# Changing an antibody Fv against an integrase DNA-binding domain

An arginine in a short helix is the most distinctive residue of this site. It belongs to the target, an integrase DNA-binding domain-containing protein from Pseudomonadota. All structures and binding effects described here were computed, and none were measured.

Target sequence: MRMLNRLTAMQVARAKKPGFYCDGGGLYLQVTRTLAKSWLFRYMRRGVPRGMGLGPVHTVPLAEARIKAQEVRRMLLEGIDPLEAKIAKRQAERRERQKSLPFRDCANQ

Starting antibody Fv: VH: QVQLKESGPGLVAPSQSLSITCTVSGFLLTDSFDSWIRQPPGKGLEWLGVILYDDTKHYNSAFLSRLSISKDNSKSQVFLKMNSLQTDDTAIYYCVRLDEDSNLVWGAGTTVTVSS VL: DVLMTQTPLSLPVSLGDQASISCRSSQSLEGFDDLTYFEWYLQKPGQSPQLLIYKISERASGVPDRFSGSGSGTDFTLKINRVEAEDLGLYYCFQEFKNRFTFGGGTKLEIK

Predicted complex (target, then binder):
């Protein structure tokens, strides 16, 4: 059984060595060479490893990253590819924004 | 360079509340934390608690019922409040934060004496 | 909660002696990533604590090479090869683990 919740919020705040740090259940903290910190969810699709960004640490705290990771794991159990769902959601939001814009000069005018 | 300055009441009567302000200046990490530590006279260092950048808090269980840590990011200030003071709460109180290299930086401390 | 037992509580020395301070953790630090923080601090009279050693054995900037840290698992040691007058004061081991800070009880390094 793989463990969940392996990181602490203070560990995340003090991390300064570039790399990937496992929280469990596919969730990783990524620290870049420029020391930027972000969340990555790793999974397999048809034998191919895939990665999905869940956002930067300064915007998405550890607790929120875990909630997002749980949602992604739930999608995988249901046979839904989370990357494809994310792309489809972006496309739907873009189309809806285009439909809700009347003919409009931004200056009203 | 991060600098920390504690400001507190100096003398407090037993059963009253303590409020200490830590003013933070210099380089500020957006994903840092702020911690409070005290040192009673002639004794060791005692951790009180921490507040993280997302306002999550963790307290030493010995102080959980009477300790509150908060912050005001717009003023670069961190606050310690402790209720129901007794004479054994006399100590130097330090605020501590991460510097740009993720090392702990300590303030100079502020002495609080609890006495009638 | 992790408990840190530091020995000795008082360490009288002559200048030039080697000094050794032990710190024992109630939980093992083995199996953690590079995110495990075990440190040694020196508090000189009238001052706030100053970092000497981080990540068990790494000297902080400006710390002389007569200071060395070692250890693994539950047992950690700070050694001072040739004690100088500026080394006198209170030494603390420190661990950051599970969103908590834990300090050892302190060791007073003093002249015989």
């Amino acid at each position: 059984m793989r463990m969940l919740n392996r990181l602490t919020a203070m560990q995340v705040a003090r991390a300064k060595k570039p790399g990937f740090y496992c929280d469990g259940g596919g969730l990783y903290l990524q620290v870049t060479r420029t020391l930027a910190k972000s969340w990555l969810f790793r999974y397999m699709r048809r034998g191919v490893p895939r990665g999905m960004g869940l956002g930067p640490v300064h915007t998405v705290p550890l607790a929120e990253a875990r909630i997002k990771a749980q949602e992604v794991r739930r999608m995988l159990l249901e046979g839904i590819d989370p990357l494809e769902a994310k792309i489809a959601k972006r496309q739907a939001e873009r189309r809806e924004r285009q439909k809700s814009l009347p003919f409009r000069d931004c200056a009203n005018q | 360079q991060v600098q920390l300055k504690e400001s507190g009441p100096g003398l407090v009567a037993p059963s009253q509340s303590l409020s200490i302000t830590c003013t933070v200046s210099g380089f500020l990490l957006t994903d840092s934390f702020d911690s409070w530590i005290r040192q009673p006279p002639g004794k060791g260092l005692e951790w009180l608690g921490v507040i993280l950048y997302d306002d999550t808090k963790h307290y030493n269980s010995a102080f959980l019922s009477r300790l509150s840590i908060s912050k005001d990011n717009s003023k670069s200030q961190v606050f310690l409040k402790m209720n129901s003071l007794q004479t054994d709460d006399t100590a130097i109180y330090y605020c501590v934060r991460l510097d740009e290299d993720s090392n702990l930086v300590w303030g100079a401390g502020t002495t609080v004496t609890v006495s009638s | 909660d992790v408990l840190m037992t530091q020995t000795p509580l008082s360490l009288p020395v002559s200048l030039g002696d080697q000094a050794s301070i032990s710190c024992r953790s109630s939980q093992s630090l083995e199996g953690f990533d590079d995110l495990t923080y075990f440190e040694w601090y020196l508090q000189k009279p009238g001052q706030s604590p100053q970092l000497l050693i981080y990540k068990i054995s790494e000297r902080a900037s400006g710390v002389p090479d007569r200071f060395s840290g070692s250890g693994s698992g539950t047992d950690f040691t700070l050694k001072i090869n040739r004690v100088e007058a500026e080394d006198l004061g209170l030494y603390y081991c420190f661990q950051e683990f599970k969103n908590r800070f834990t300090f050892g009880g302190g060791t007073k390094l003093e002249i015989k």

Residues are numbered sequentially along each chain, without an antibody numbering scheme. In the starting model, target Arg14 formed a salt bridge with light-chain Glu39 and lay against heavy-chain Phe33, Leu98, Ser102 and Leu104. Both chains also touched target Met10, in the same helix. Each variant was made from, and compared with, the best design up to that point, called the working design.

## Light-chain D33N and N99D

The variant with light-chain D33N and N99D was scored, and the predicted verdict was beneficial. In CDR-L1, Asp33 had made no steady contact, whereas Asn33 lay against target Tyr21 and Cys22 and hydrogen-bonded to the Cys22 backbone. In CDR-L3, Asp99 kept the hydrogen bonds that Asn99 had made to the backbone of target Ala9 and Met10, and added one to Thr8.

An amide can donate a hydrogen bond where a carboxylate cannot, while a carboxylate suits the exposed backbone NH groups at the start of a helix. Either change could explain the gain, and both were carried forward.

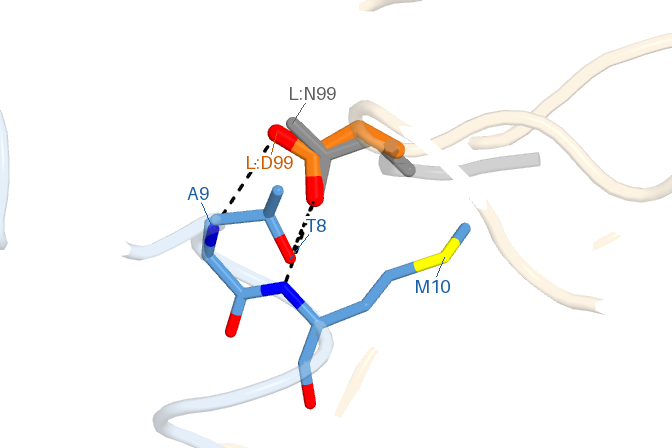
Light-chain N99D beside target Thr8, Ala9 and Met10, with the old side chain gray, the new one orange and target residues blue. In every panel, a dashed line is a polar contact in that particular model; the text goes by what most predictions agree on, which may be fewer bonds.

## Light-chain E39R and E96V

The binder was changed by light-chain E39R and E96V, and what followed for predicted binding was severe impairment. Glu39 in CDR-L1 had paired with target Arg14, while Glu96 in CDR-L3 had hydrogen-bonded to target Thr8 and touched Met10. The variant could not be placed reliably on the target. Charge repulsion from Arg39 and the loss of a hydrogen-bond acceptor at position 96 were both plausible causes.

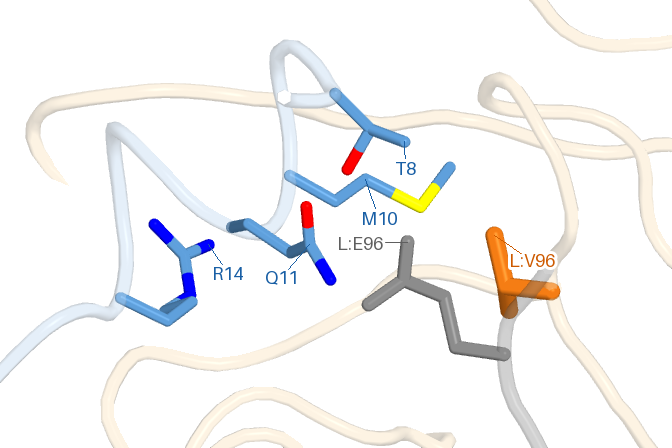
Light-chain E96V with target Thr8, Met10, Gln11 and Arg14.

## Light-chain F32V

The binder with light-chain F32V was expected to bind about as avidly as the working design. Both side chains at this CDR-L1 position touched target Arg6, suggesting that the contact did not need an aromatic ring. Heavy-chain Ser102 lost a hydrogen bond to the backbone of target Arg14, without evident cost. Phe32 stayed.

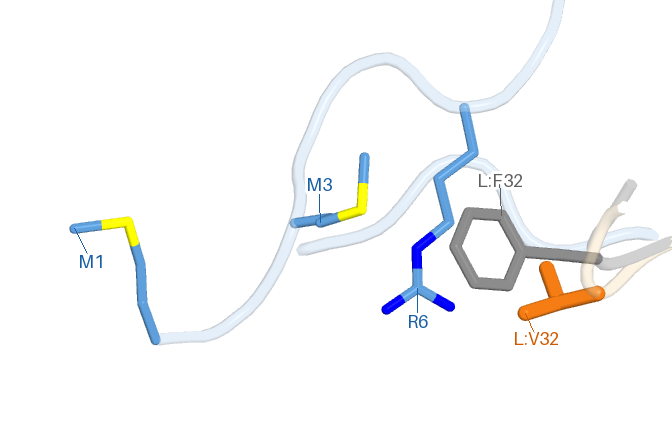
Light-chain F32V with target Met1, Met3 and Arg6.

## Light-chain K98N

In the light-chain K98N variant, the modelled interaction was preserved. Lysine and asparagine alike only grazed target Thr8 from CDR-L3, so the charge here seemed to matter little. Heavy-chain Asp101 gained a backbone hydrogen bond to target Lys16, but with no net benefit the change was dropped.

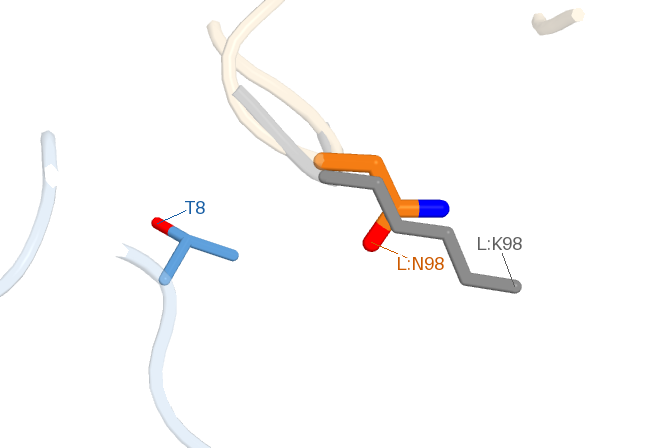
Light-chain K98N near target Thr8.

## Light-chain F94D and E96F

The variant with light-chain F94D and E96F was predicted to bind far worse. In CDR-L3, Phe94 had only brushed target Arg14, while Glu96 had engaged target Thr8 and Met10. No trustworthy bound structure emerged. Asp94 may have put a charge where the antibody needed a hydrophobic residue, and Phe96 could not replace the hydrogen bond to Thr8. Both severely impaired variants so far had lost Glu96, though never on its own.

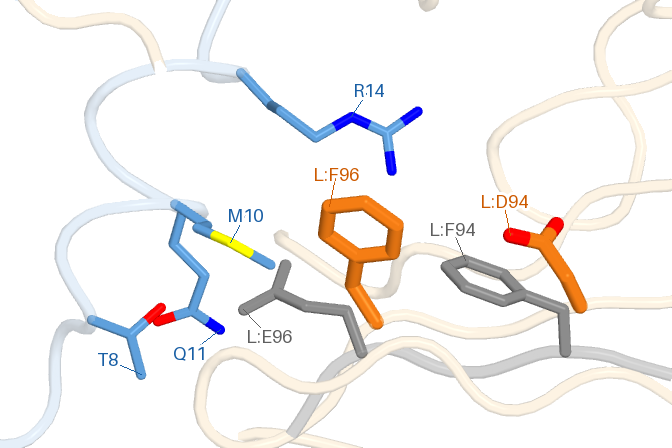
Light-chain E96F and F94D with target Thr8, Met10, Gln11 and Arg14.

## Heavy-chain S102I

The heavy-chain S102I variant looked, in the prediction, like a better binder than the working design. Ser102 in CDR-H3 had touched and hydrogen-bonded to target Arg14. Ile102 gave up those bonds but rested against target Arg14, Lys16 and Leu35. Arginine and lysine have long hydrocarbon stems, which together with leucine probably offered a good nonpolar surface.

Heavy-chain Asn103 also gained a hydrogen bond to target Lys16, while heavy-chain Asp31 traded its salt bridge with target Lys37 for contact with His58. S102I joined the working design.

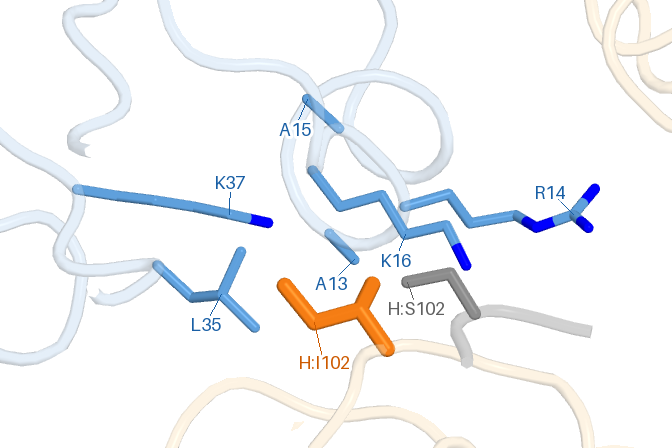
Heavy-chain S102I with target Ala13, Arg14, Ala15, Lys16, Leu35 and Lys37.

## Light-chain N33M

Scoring the light-chain N33M variant gave a predicted verdict of detrimental. Asn33 had touched target Tyr21 and Cys22 and bonded to the Cys22 backbone, whereas Met33 found no steady partner. Since aspartate had also made no steady contact here, this target strand appeared to favor a short amide. Asn33 was retained.

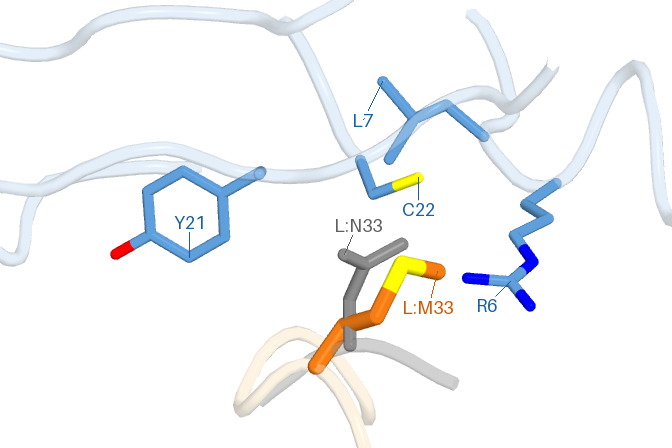
Light-chain N33M with target Arg6, Leu7, Tyr21 and Cys22.

## Heavy-chain I102G and light-chain F32V

Heavy-chain I102G and light-chain F32V were introduced together, and predicted binding was greatly impaired. Gly102 made a backbone hydrogen bond to target Arg14 but lost isoleucine's packing against Arg14, Lys16 and Leu35. Val32 kept target Arg6 but lost Met3, which Phe32 reached in the working design.

New salt bridges, from heavy-chain Asp31 to target Lys37 and from light-chain Glu96 to target Arg14, did not compensate. Because F32V alone had been neutral in an earlier design, glycine was the likelier cause.

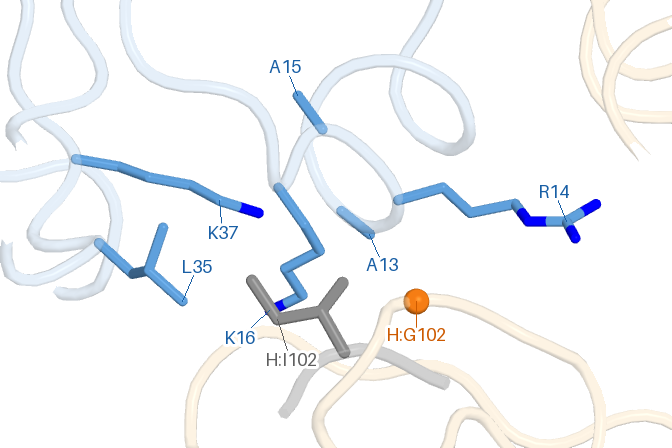
Heavy-chain I102G with target Ala13, Arg14, Ala15, Lys16, Leu35 and Lys37.

## Light-chain L35F and Y54I

The binder with light-chain L35F and Y54I was expected to bind much less avidly than the working design. In CDR-L1, Phe35 kept leucine's contacts with target Gln11, Ala15 and Tyr21 and added Leu7. In the framework, Ile54 lost tyrosine's faint contact with target Lys16.

Elsewhere, heavy-chain Leu104 came away from target Arg14, and light-chain Asp99 no longer rested against target Ala9. The larger ring may have shifted the fit, or Tyr54 may have supported nearby loops. The two effects could not be separated.

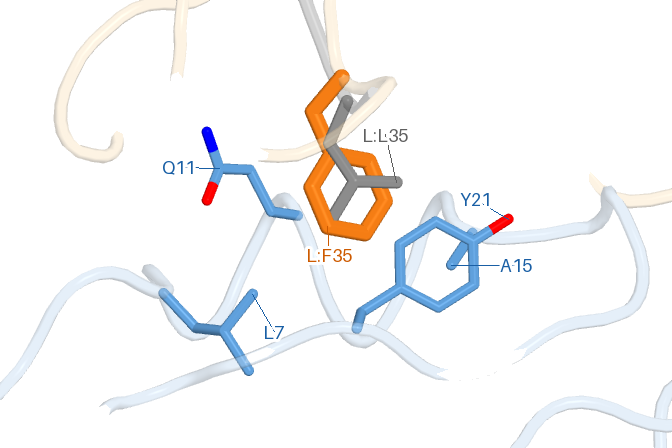
Light-chain L35F with target Leu7, Gln11, Ala15 and Tyr21.

## Heavy-chain D54N and light-chain D34G

In the variant with heavy-chain D54N and light-chain D34G, the modelled interaction was weakened. Asp54 in CDR-H2 had rested against target Pro61, and Asp34 in CDR-L1 had skimmed target Lys17. Neither replacement made steady contact. Each removed a negative charge near a target rich in basic residues, which may have reduced attraction. Both aspartates stayed.

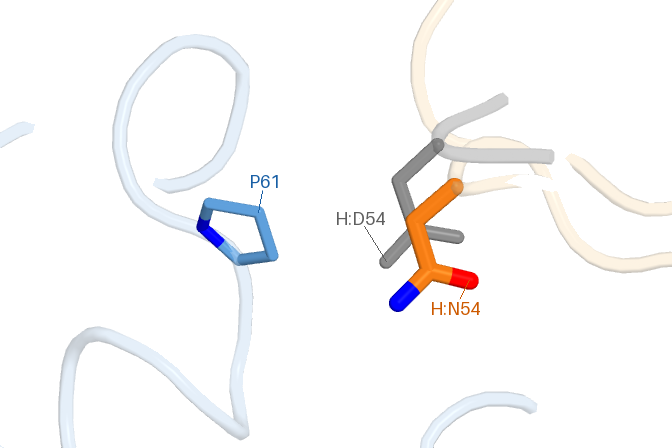
Heavy-chain D54N near target Pro61.

## Heavy-chain F33L and I102L

The variant with heavy-chain F33L and I102L was computed to bind far worse. Phe33 in CDR-H1 had spanned target Met10, Ala13 and Arg14, but Leu33 missed Ala13. Leu102 kept target Lys16 and Leu35 but lost Arg14. Both positions remained hydrophobic, so shape probably mattered, although neither change could be blamed alone.

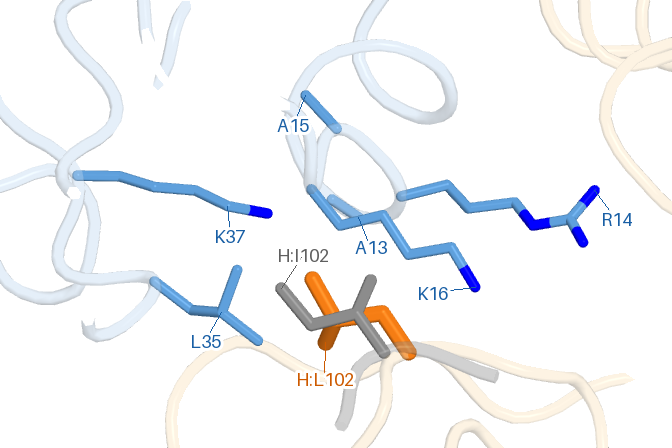
Heavy-chain I102L with target Ala13, Arg14, Ala15, Lys16, Leu35 and Lys37.

## Heavy-chain L52F

The heavy-chain L52F variant looked like a better binder in the model. Leu52 in CDR-H2 had only just reached target Ala9 and Met10, whereas Phe52 sat firmly against both. The larger ring probably filled space over this nonpolar end of the helix. Light-chain Asp99 also regained its hydrogen bond to target Thr8. L52F was carried forward.

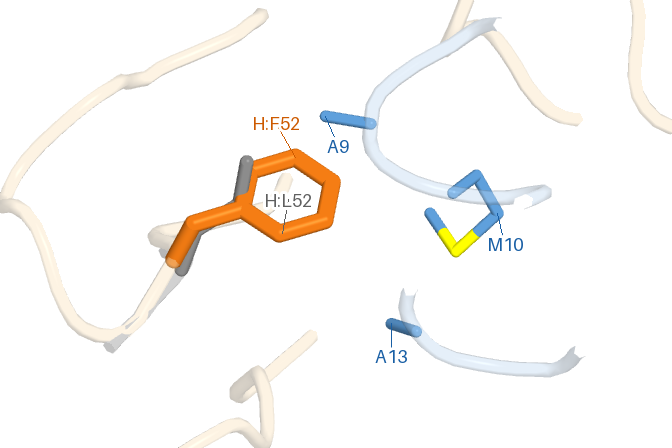
Heavy-chain L52F with target Ala9, Met10 and Ala13.

## Light-chain G31I

The light-chain G31I variant was scored, and the predicted verdict was inconsequential. Neither residue at this CDR-L1 position made steady contact, so the added bulk apparently had nothing to cover. A salt bridge appeared between light-chain Asp34 and target Lys17, without net benefit. Gly31 stayed.

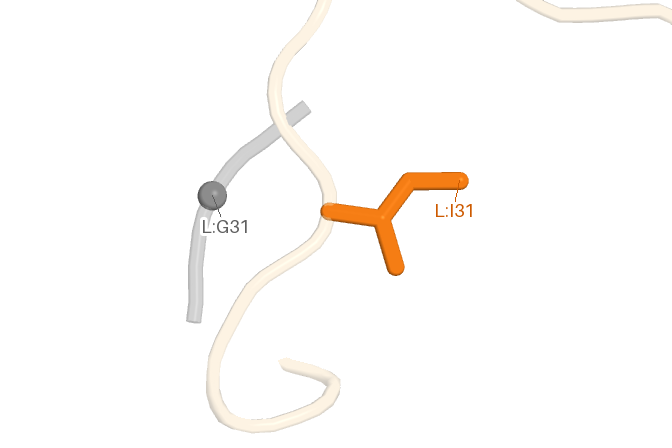
Light-chain G31I, with no target residue close enough to be drawn.

## Light-chain F101M

The binder was changed by light-chain F101M, with no net effect on predicted binding. Methionine touched target Met10 from CDR-L3 just as phenylalanine had, suggesting that a flexible nonpolar chain could stand in for the ring. The working design kept Phe101.

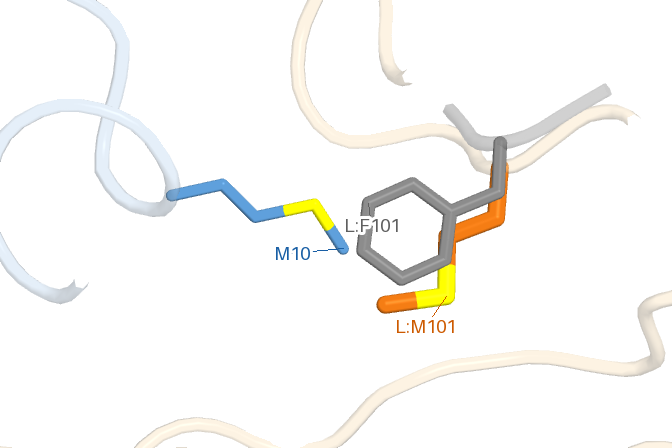
Light-chain F101M beside target Met10.

## Heavy-chain N103H

The binder with heavy-chain N103H was expected to bind less avidly than the working design. Asn103 in CDR-H3 had hydrogen-bonded to target Lys16, but His103 merely grazed target Arg14. Heavy-chain Ile102 also lost target Leu35, suggesting that the ring disturbed the loop's fit. New salt bridges from heavy-chain Asp31 and Asp101 to target Lys37 and Lys16, respectively, did not offset this, and Asn103 stayed.

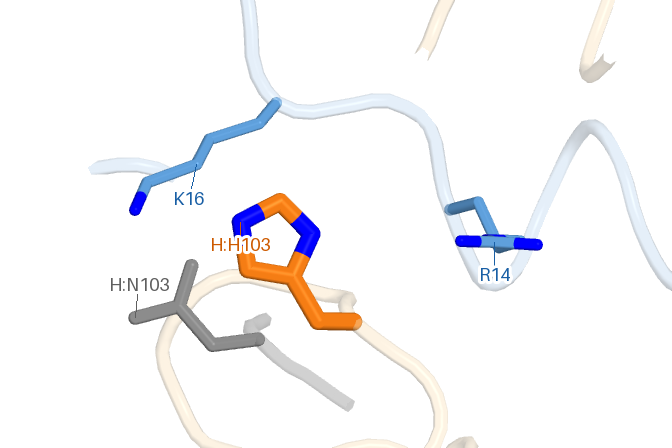
Heavy-chain N103H with target Arg14 and Lys16.

## Light-chain F101Y

In the light-chain F101Y variant, the modelled interaction was preserved. Tyrosine kept phenylalanine's contact with target Met10, as methionine had. Light-chain Asp99 lost its hydrogen bonds to target Thr8 and the Ala9 backbone, and the contacts did not explain why this cost so little. The change was not adopted.

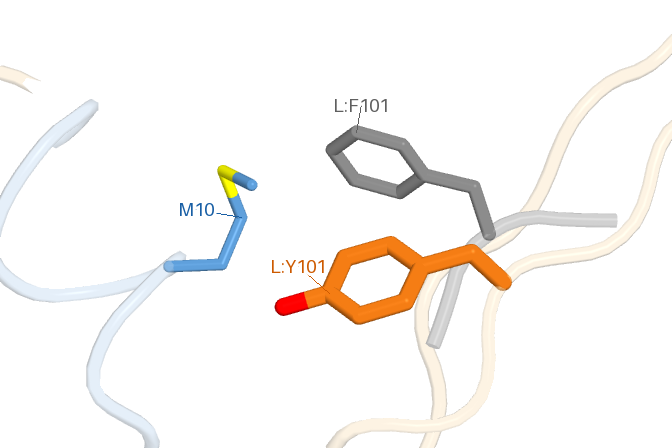
Light-chain F101Y beside target Met10.

## Heavy-chain F52Q

The heavy-chain F52Q variant was predicted to bind far worse. Glutamine made only glancing contact with target Ala9 and Met10, which phenylalanine had covered, and light-chain Asp99 lost its bond to target Thr8. Leucine had also fallen short here, so this surface seemed to reward a side chain both large and nonpolar. Phe52 was retained.

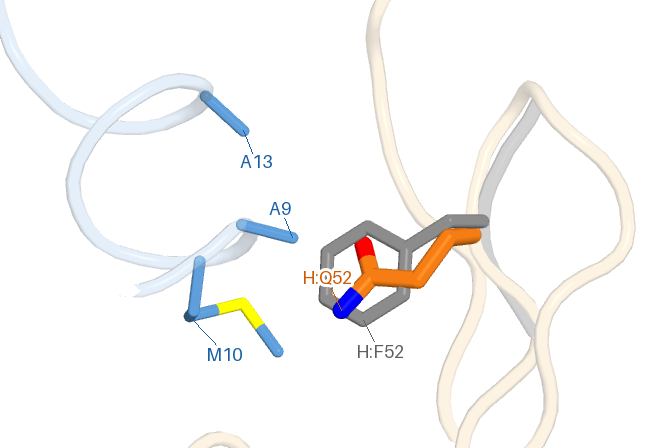
Heavy-chain F52Q with target Ala9, Met10 and Ala13.

## The final design

The best design overall carried light-chain D33N and N99D with heavy-chain S102I and L52F. It was predicted to bind far better than the starting antibody, and its interface was modelled with confidence.

Final sequence: VH: QVQLKESGPGLVAPSQSLSITCTVSGFLLTDSFDSWIRQPPGKGLEWLGVIFYDDTKHYNSAFLSRLSISKDNSKSQVFLKMNSLQTDDTAIYYCVRLDEDINLVWGAGTTVTVSS VL: DVLMTQTPLSLPVSLGDQASISCRSSQSLEGFNDLTYFEWYLQKPGQSPQLLIYKISERASGVPDRFSGSGSGTDFTLKINRVEAEDLGLYYCFQEFKDRFTFGGGTKLEIK

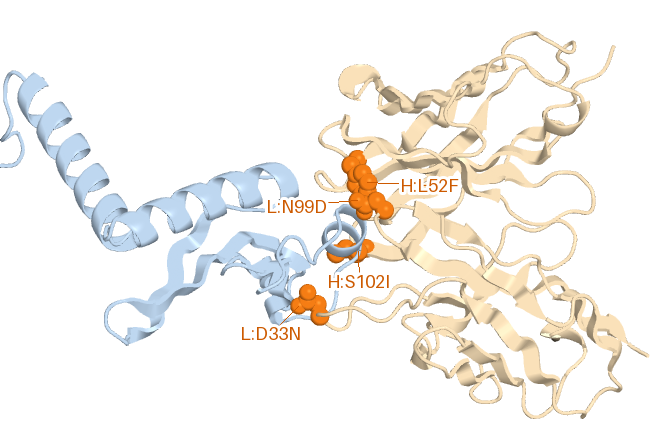
The whole final complex, with the target pale blue, the binder pale orange and side chains that differ from the start as orange spheres.

## What this target wants

The predictions favored close nonpolar packing around the target helix. An aromatic ring at heavy-chain 52 covered target Ala9 and Met10, and isoleucine at heavy-chain 102 fitted against target Arg14, Lys16 and Leu35. They also favored well-placed asparagines, at light-chain 33 for the backbone of target Cys22 and at heavy-chain 103 for target Lys16.

The favored design held acidic residues at light-chain 39, facing target Arg14, and at light-chain 96 and 99, near target Thr8. These, along with heavy-chain Phe33 and Asp54 and light-chain Asp34, Leu35, Tyr54 and Phe94, seemed worth keeping, though each was tested only in a paired change. Light-chain 31, 32, 98 and 101 tolerated the replacements tried singly.

The predictions argued against a smaller or polar side chain at heavy-chain 52, a very small one at heavy-chain 102, and bulkier substitutes for either asparagine. They also discouraged trading a close fit for extra salt bridges, which repeatedly appeared without improving predicted binding.